# Designing a minibinder against a Nocardia resolvase-like protein

The target is a resolvase-like protein from Nocardia.

Target sequence: MEALIYGYVRDDLADGHSDELEDAMCVLAANEGLCFAATFHESTQGDGTAFAELTAELKRADAHHVVVPSLEHFAGQTIPREILIAKLLQDASARVWTMEAEGAVELAPDHSEPAL

Starting binder: NSLEEKEEENLELFKSFAEFVEDNEKDFERILRLFKSGEEEDLEEGKRILARDLKKYRGFSDKEAQKAVKFLEFFVKYDDNPKEFFLRELKLLQ

The two are predicted to dock like this:
């Protein structure tokens, strides 16, 4: 059984291209042998509602993979990006994949972010 | 560039909030109990005390203190023990 991966997208950064981004994340999932389950959409307000729903779904499904189009999709929210990524690792042992670097980029919050 | 500057400022604010938690663990545990009590009056009291103490002990502006209140509000909803998370993340950020 393939492991589940969930998408996370800030709608303002998608700028009307959410379907195209979701298709690309689905292709990434297939290429990595993961089952693309759903995408969570964060509002332009960045209040963290979609992040909290993502975290709850990861825990419910015992899933450990999140994909974003780029790390900017975690930025500009109430909670700092680094802290959101660390929370995913704490709550669900989840790794973040990004499409920006020609594929998945694994982040390990307890050793700092690779892009730092 | 402007986004990265805002993220850096927000992370520094989180770090200073976590330093307050580290330096004032007993008082923070009291504040946390107020946030978790389930009573609206206790939640409002906890928010007021946290904002006051952050301004007093960390020099937070009103806006910074309210943002830190939102940090705690967020984590209390979804984490049984946010103090340990904050302290762990502070250690990693140092």
């Amino acid at each position: 059984m393939e492991a589940l991966i969930y998408g996370y997208v800030r709608d303002d950064l998608a700028d009307g291209h959410s379907d195209e981004l979701e298709d690309a994340m689905c292709v990434l999932a297939a290429n990595e042998g993961l089952c693309f389950a759903a995408t969570f959409h964060e509002s332009t307000q960045g209040d963290g509602t979609a992040f909290a729903e993502l975290t709850a779904e990861l825990k419910r499904a015992d899933a450990h993979h999140v994909v974003v189009p780029s790390l900017e999709h975690f930025a500009g929210q109430t909670i700092p990006r680094e802290i959101l990524i660390a929370k995913l690792l704490q709550d669900a042992s989840a790794r973040v994949w990004t499409m920006e670097a020609e594929g998945a980029v694994e982040l390990a919050p307890d050793h700092s972010e690779p892009a730092l | 560039n402007s986004l990265e500057e805002k993220e850096e400022e927000n992370l520094e604010l989180f770090k200073s909030f976590a330093e307050f938690v580290e330096d004032n663990e007993k008082d923070f545990e009291r504040i946390l109990r107020l946030f978790k009590s389930g009573e609206e009056e206790d939640l409002e009291e906890g928010k007021r005390i946290l904002a006051r103490d952050l301004k007093k002990y960390r020099g937070f502006s009103d806006k910074e203190a309210q943002k830190a209140v939102k940090f705690l509000e967020f984590f209390v909803k979804y984490d049984d023990n946010p103090k340990e998370f904050f302290l762990r993340e502070l250690k990693l950020l140092q």

Every structure and outcome here is computed, not measured in an experiment.

## Trial 1: E7W/D79Q

Binder E7, in helix 1, touches target A75 and hydrogen-bonds to the G76 and R81 backbone. Binder D79, in a loop, forms a salt bridge with target K87. Where does E7W/D79Q stand against the baseline, the best design so far?

Prediction: Far behind. No reliable bound arrangement emerges. Either lost carboxylate could be responsible.

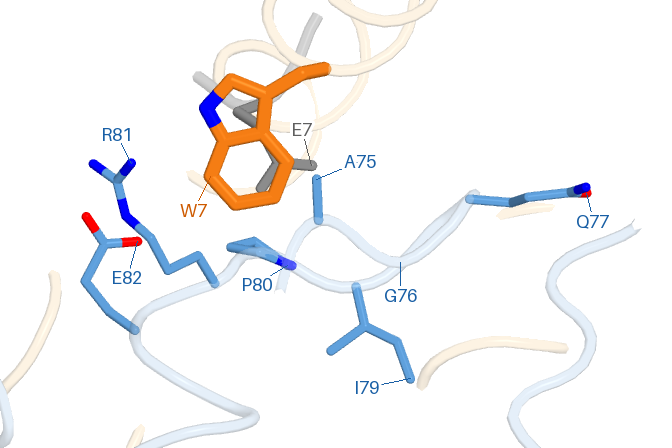
E7W near target A75, G76 and R81, with the old side chain gray, the new one orange and target residues blue. Each close-up shows one of several predicted models, with close polar atoms joined by dashes; the text goes by what most predictions agree on, which may be fewer bonds.

## Trial 2: L11K/F14D

In binder helix 1, L11 and F14 cover target P80 and I83, and L11 also meets E82. What does L11K/F14D do to binding?

Prediction: It weakens binding greatly. The binder cannot be placed with confidence, plausibly because burying charges against a nonpolar patch is costly.

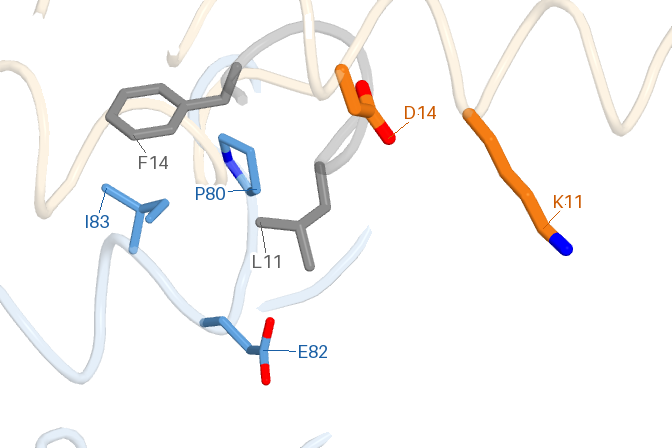
L11K/F14D laid onto the earlier pose, beside target P80, E82 and I83.

## Trial 3: D79L

Binder D79 pairs with target K87 but also lies near the like-charged target D91. Would one expect D79L to bind less well than the baseline?

Prediction: Yes, far less well. No convincing complex forms, suggesting that the salt bridge outweighs any repulsion.

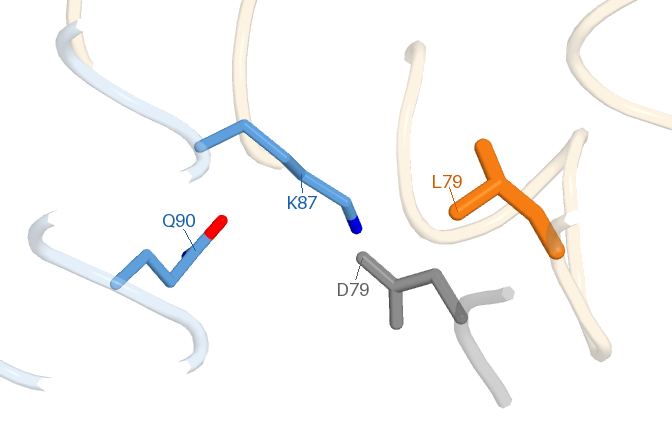
D79L beside target K87 and Q90.

## Trial 4: L11I/F75I

Binder L11 touches target P80, E82 and I83, while binder F75, in helix 4, meets target I79, I83 and K87. Where does L11I/F75I stand?

Prediction: About level with the baseline, which stays. Binder I11 keeps only target P80, and I75 only target I79, but binder L93 now reaches target I83. Other nonpolar side chains seem tolerable here.

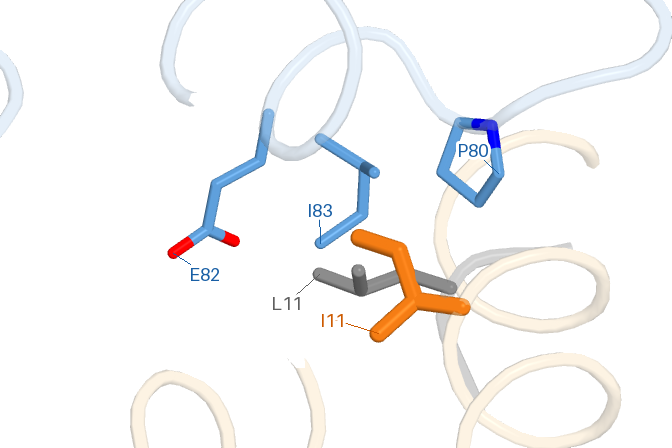
L11I beside target P80, E82 and I83.

## Trial 5: F74W

Binder F74, in helix 4, rests against target G48, F51 and I79. What does F74W do to binding?

Prediction: It strengthens binding and becomes the baseline. Tryptophan keeps those partners, adds target T78, L84 and K87, and hydrogen-bonds to the D47 backbone. Its larger ring probably fills this site better.

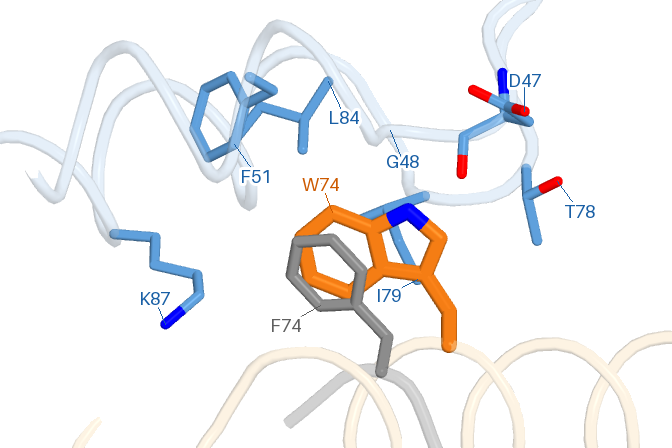
F74W among target D47, F51, I79 and L84.

## Trial 6: N10A/F85E

Binder N10, in helix 1, touches target P80. Binder F85, in helix 5, lies against target I83, K87 and Q90. Should N10A/F85E bind less well?

Prediction: Yes, much less well. Binder A10 only grazes target P80, and E85 trades the ring's packing for a salt bridge to target K87. Lost packing is a likely cause, though neither replacement is tested alone.

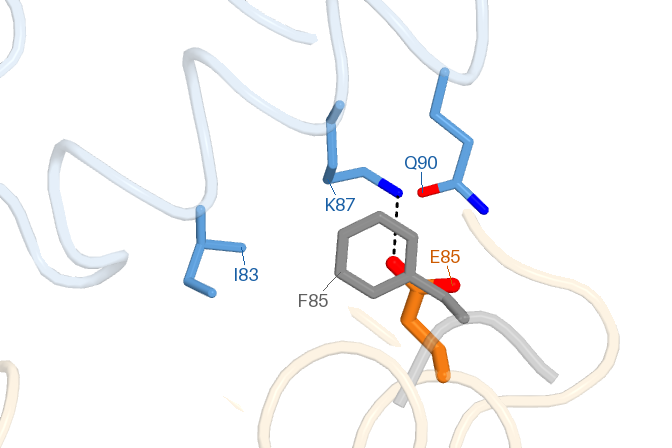
F85E beside target I83, K87 and Q90.

## Trial 7: D79Y/E89I

Binder D79 pairs with target K87, while binder E89, in helix 5, only brushes target A86 and Q90. How does D79Y/E89I compare with the baseline?

Prediction: Far behind, with no dependable placement. Given the result for D79L, the lost aspartate is the likelier cause.

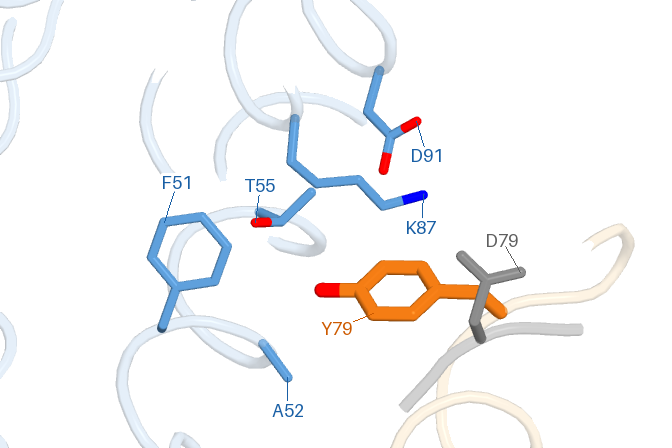
D79Y near target F51, K87 and D91.

## Trial 8: Y78N/L92I

Binder Y78, in helix 4, contacts target G48, T49 and A52, hydrogen-bonding to T49. Binder L92, in helix 5, skims target H111 and E113. What does Y78N/L92I do to binding?

Prediction: It strengthens binding, and both replacements are kept. The binder's N78 backbone hydrogen-bonds to target K87, while I92 stays peripheral. Binder N10 and R88 gain hydrogen bonds to target T78 and Q90, respectively. The binder may settle better, but neither replacement can be credited alone.

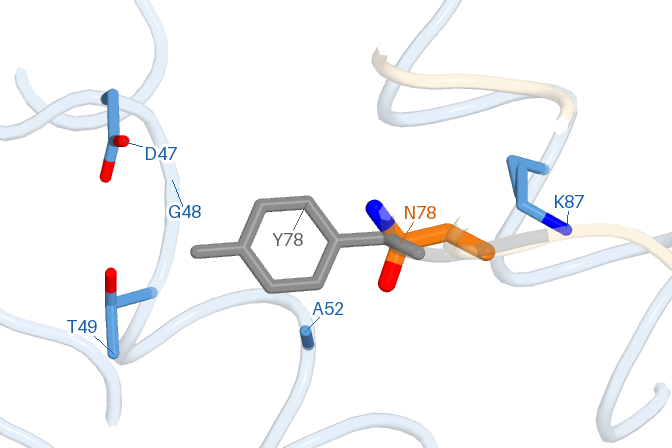
Y78N near target T49, A52 and K87.

## Trial 9: E29D

Binder E29, in helix 2, has no lasting contact with the target. Would one anticipate weaker binding from E29D?

Prediction: No, comparable binding, and the baseline stays. Aspartate keeps the charge and likewise finds no steady partner, which probably explains why.

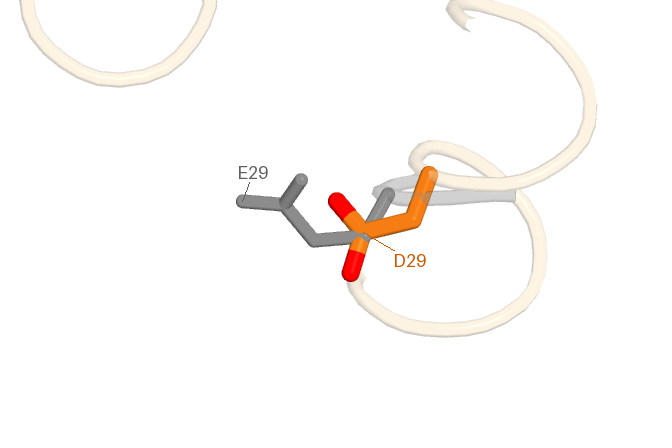
E29D, with no target residue close enough to draw.

## Trial 10: N10D/E89R

Binder N10 touches target P80 and hydrogen-bonds to the T78 backbone. Binder E89 now rests on target I83. Where does N10D/E89R stand?

Prediction: Ahead, making it the new baseline. Binder D10 keeps target P80 but loses the hydrogen bond, and R89 lies against target Q90. Binder W74 gains packing with target G48 and T78, and binder K77 forms a salt bridge with target D47. The benefit may be indirect and could stem from either replacement.

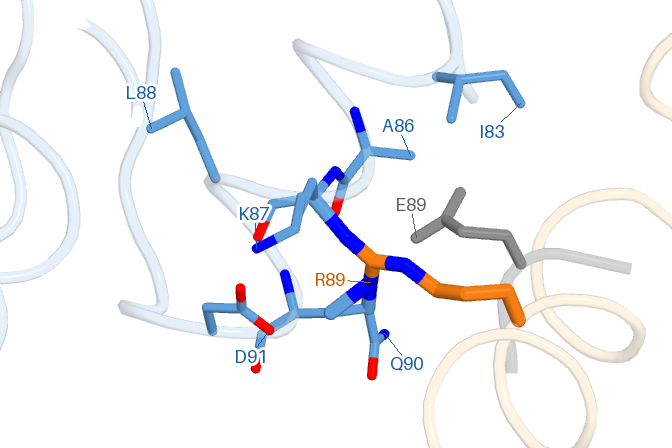
E89R near target I83 and Q90, with the old binder laid onto the new pose.

## Trial 11: E4R/F14V

In binder helix 1, E4 forms a salt bridge with target R81, and F14 covers target P80 and I83. What does E4R/F14V do to binding?

Prediction: It weakens binding sharply. Binder R4 has no steady partner, while V14 keeps both neighbors. Charge reversal near target R81, the smaller nonpolar surface, or both may be responsible.

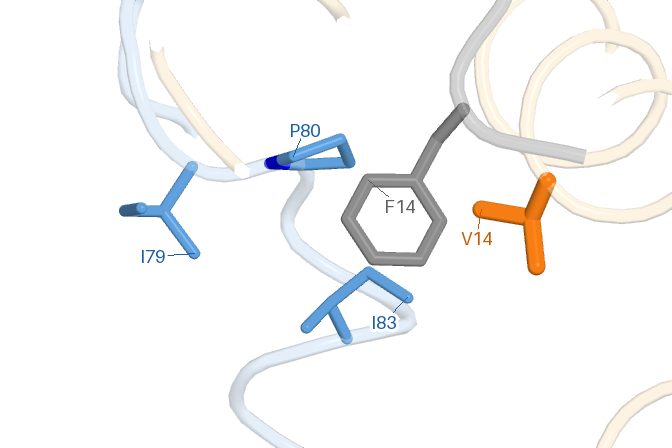
F14V beside target I79, P80 and I83.

## Trial 12: K70S/I92R

Binder K70, in helix 4, grazes target T78, and binder I92 scarcely reaches target A86 and Q90. Should K70S/I92R bind less well?

Prediction: No, about equally well, so the baseline holds. Binder S70 stays marginal, and R92 leans on target Q90. These edge positions seem to contribute little.

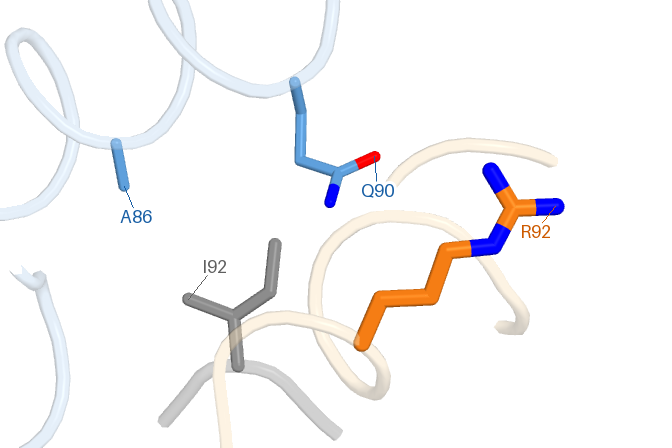
I92R beside target A86 and Q90.

## Trial 13: W74Q/R89N

Binder W74 nestles among target G48, F51, T78, I79, L84 and K87, while binder R89 touches target Q90. Where does W74Q/R89N stand?

Prediction: Far behind the baseline. Binder Q74 and N89 hydrogen-bond to target D47 and Q90, respectively, but position 74 loses target G48, F51, L84 and K87. The new bonds probably cannot make up for the ring's packing.

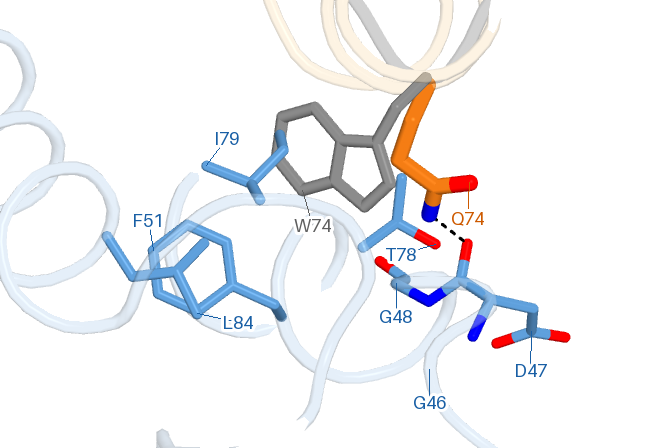
W74Q among target D47, F51, I79 and L84.

## Trial 14: F14Q/D79L

Binder F14 covers target P80 and I83, and binder D79 pairs with target K87. What does F14Q/D79L do to binding?

Prediction: It weakens binding severely, leaving the binder's position uncertain. D79L does this by itself, so the effect of F14Q is unknown.

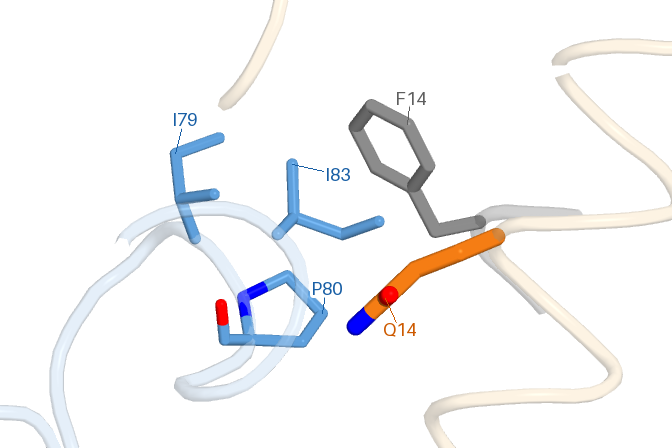
F14Q laid onto the earlier pose, beside target I79, P80 and I83.

## Trial 15: E7N

Binder E7 touches target A75 and hydrogen-bonds to the G76 and R81 backbone. Would one expect weaker binding from E7N?

Prediction: Yes, much weaker. Asparagine still bonds to target R81 and adds a bond to E82, but loses A75 and G76. Glutamate's reach and charge probably suit this target loop better.

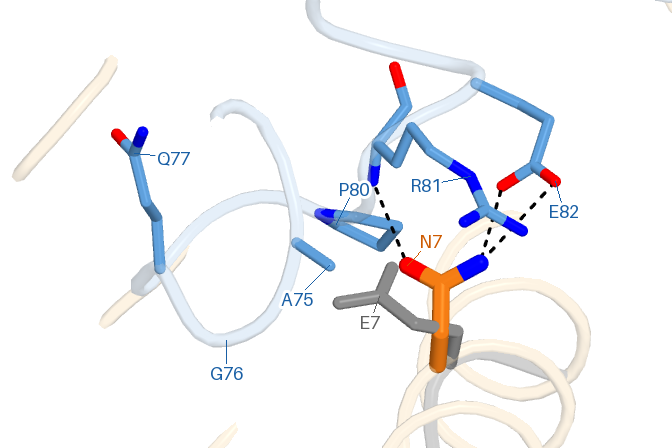
E7N near target A75, G76, R81 and E82.

## Trial 16: L11D/F85T

Binder L11 meets target P80, E82 and I83, and binder F85 meets target I83 and K87. How does L11D/F85T compare with the baseline?

Prediction: Far behind, without a trustworthy complex. Both replacements likely strip nonpolar cover from target I83, and the aspartate may also repel target E82.

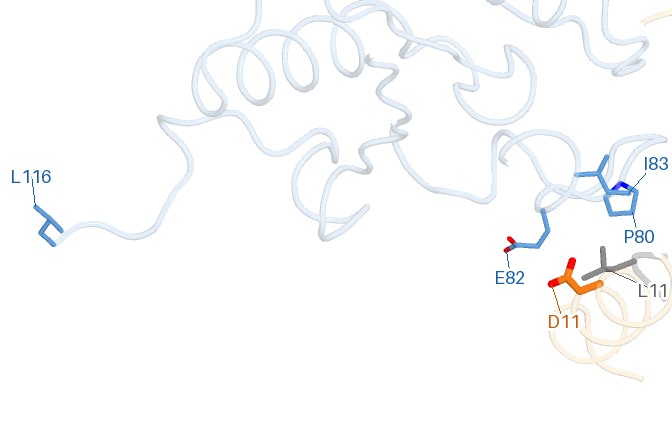
L11D beside target P80, E82 and I83.

## The resulting design

The best design carries N10D/F74W/Y78N/E89R/L92I and is predicted to bind far better than the start, with a confidently modelled interface.

Final binder: NSLEEKEEEDLELFKSFAEFVEDNEKDFERILRLFKSGEEEDLEEGKRILARDLKKYRGFSDKEAQKAVKFLEWFVKNDDNPKEFFLRRLKILQ

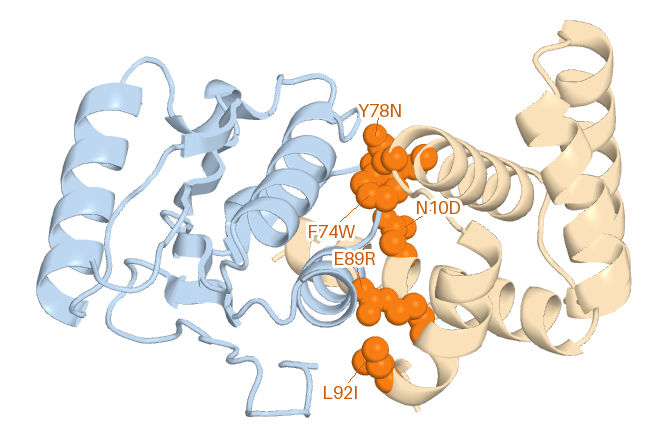
The final complex, with the target pale blue, the binder pale orange and the changed side chains as orange spheres.

## What this target wants

The predictions favor nonpolar cover over target F51, I79, P80, I83 and L84. On the binder, that means tryptophan at 74, the only replacement that helps when tested alone, and hydrophobic side chains at 11 and 75. Phenylalanine appears preferable at 14 and 85, though that evidence comes from paired replacements.

Around this core, they favor binder E7 against the target backbone, binder D79 opposite target K87 and, less certainly, binder E4 opposite target R81. Y78N/L92I and N10D/E89R help as pairs, while binder positions 29, 70 and 92 tolerate the changes tried.

They argue against placing charges on the nonpolar patch, shrinking the binder's rings at 14, 74 or 85, and removing its acids at 7 or 79, even when a replacement offers a new polar contact.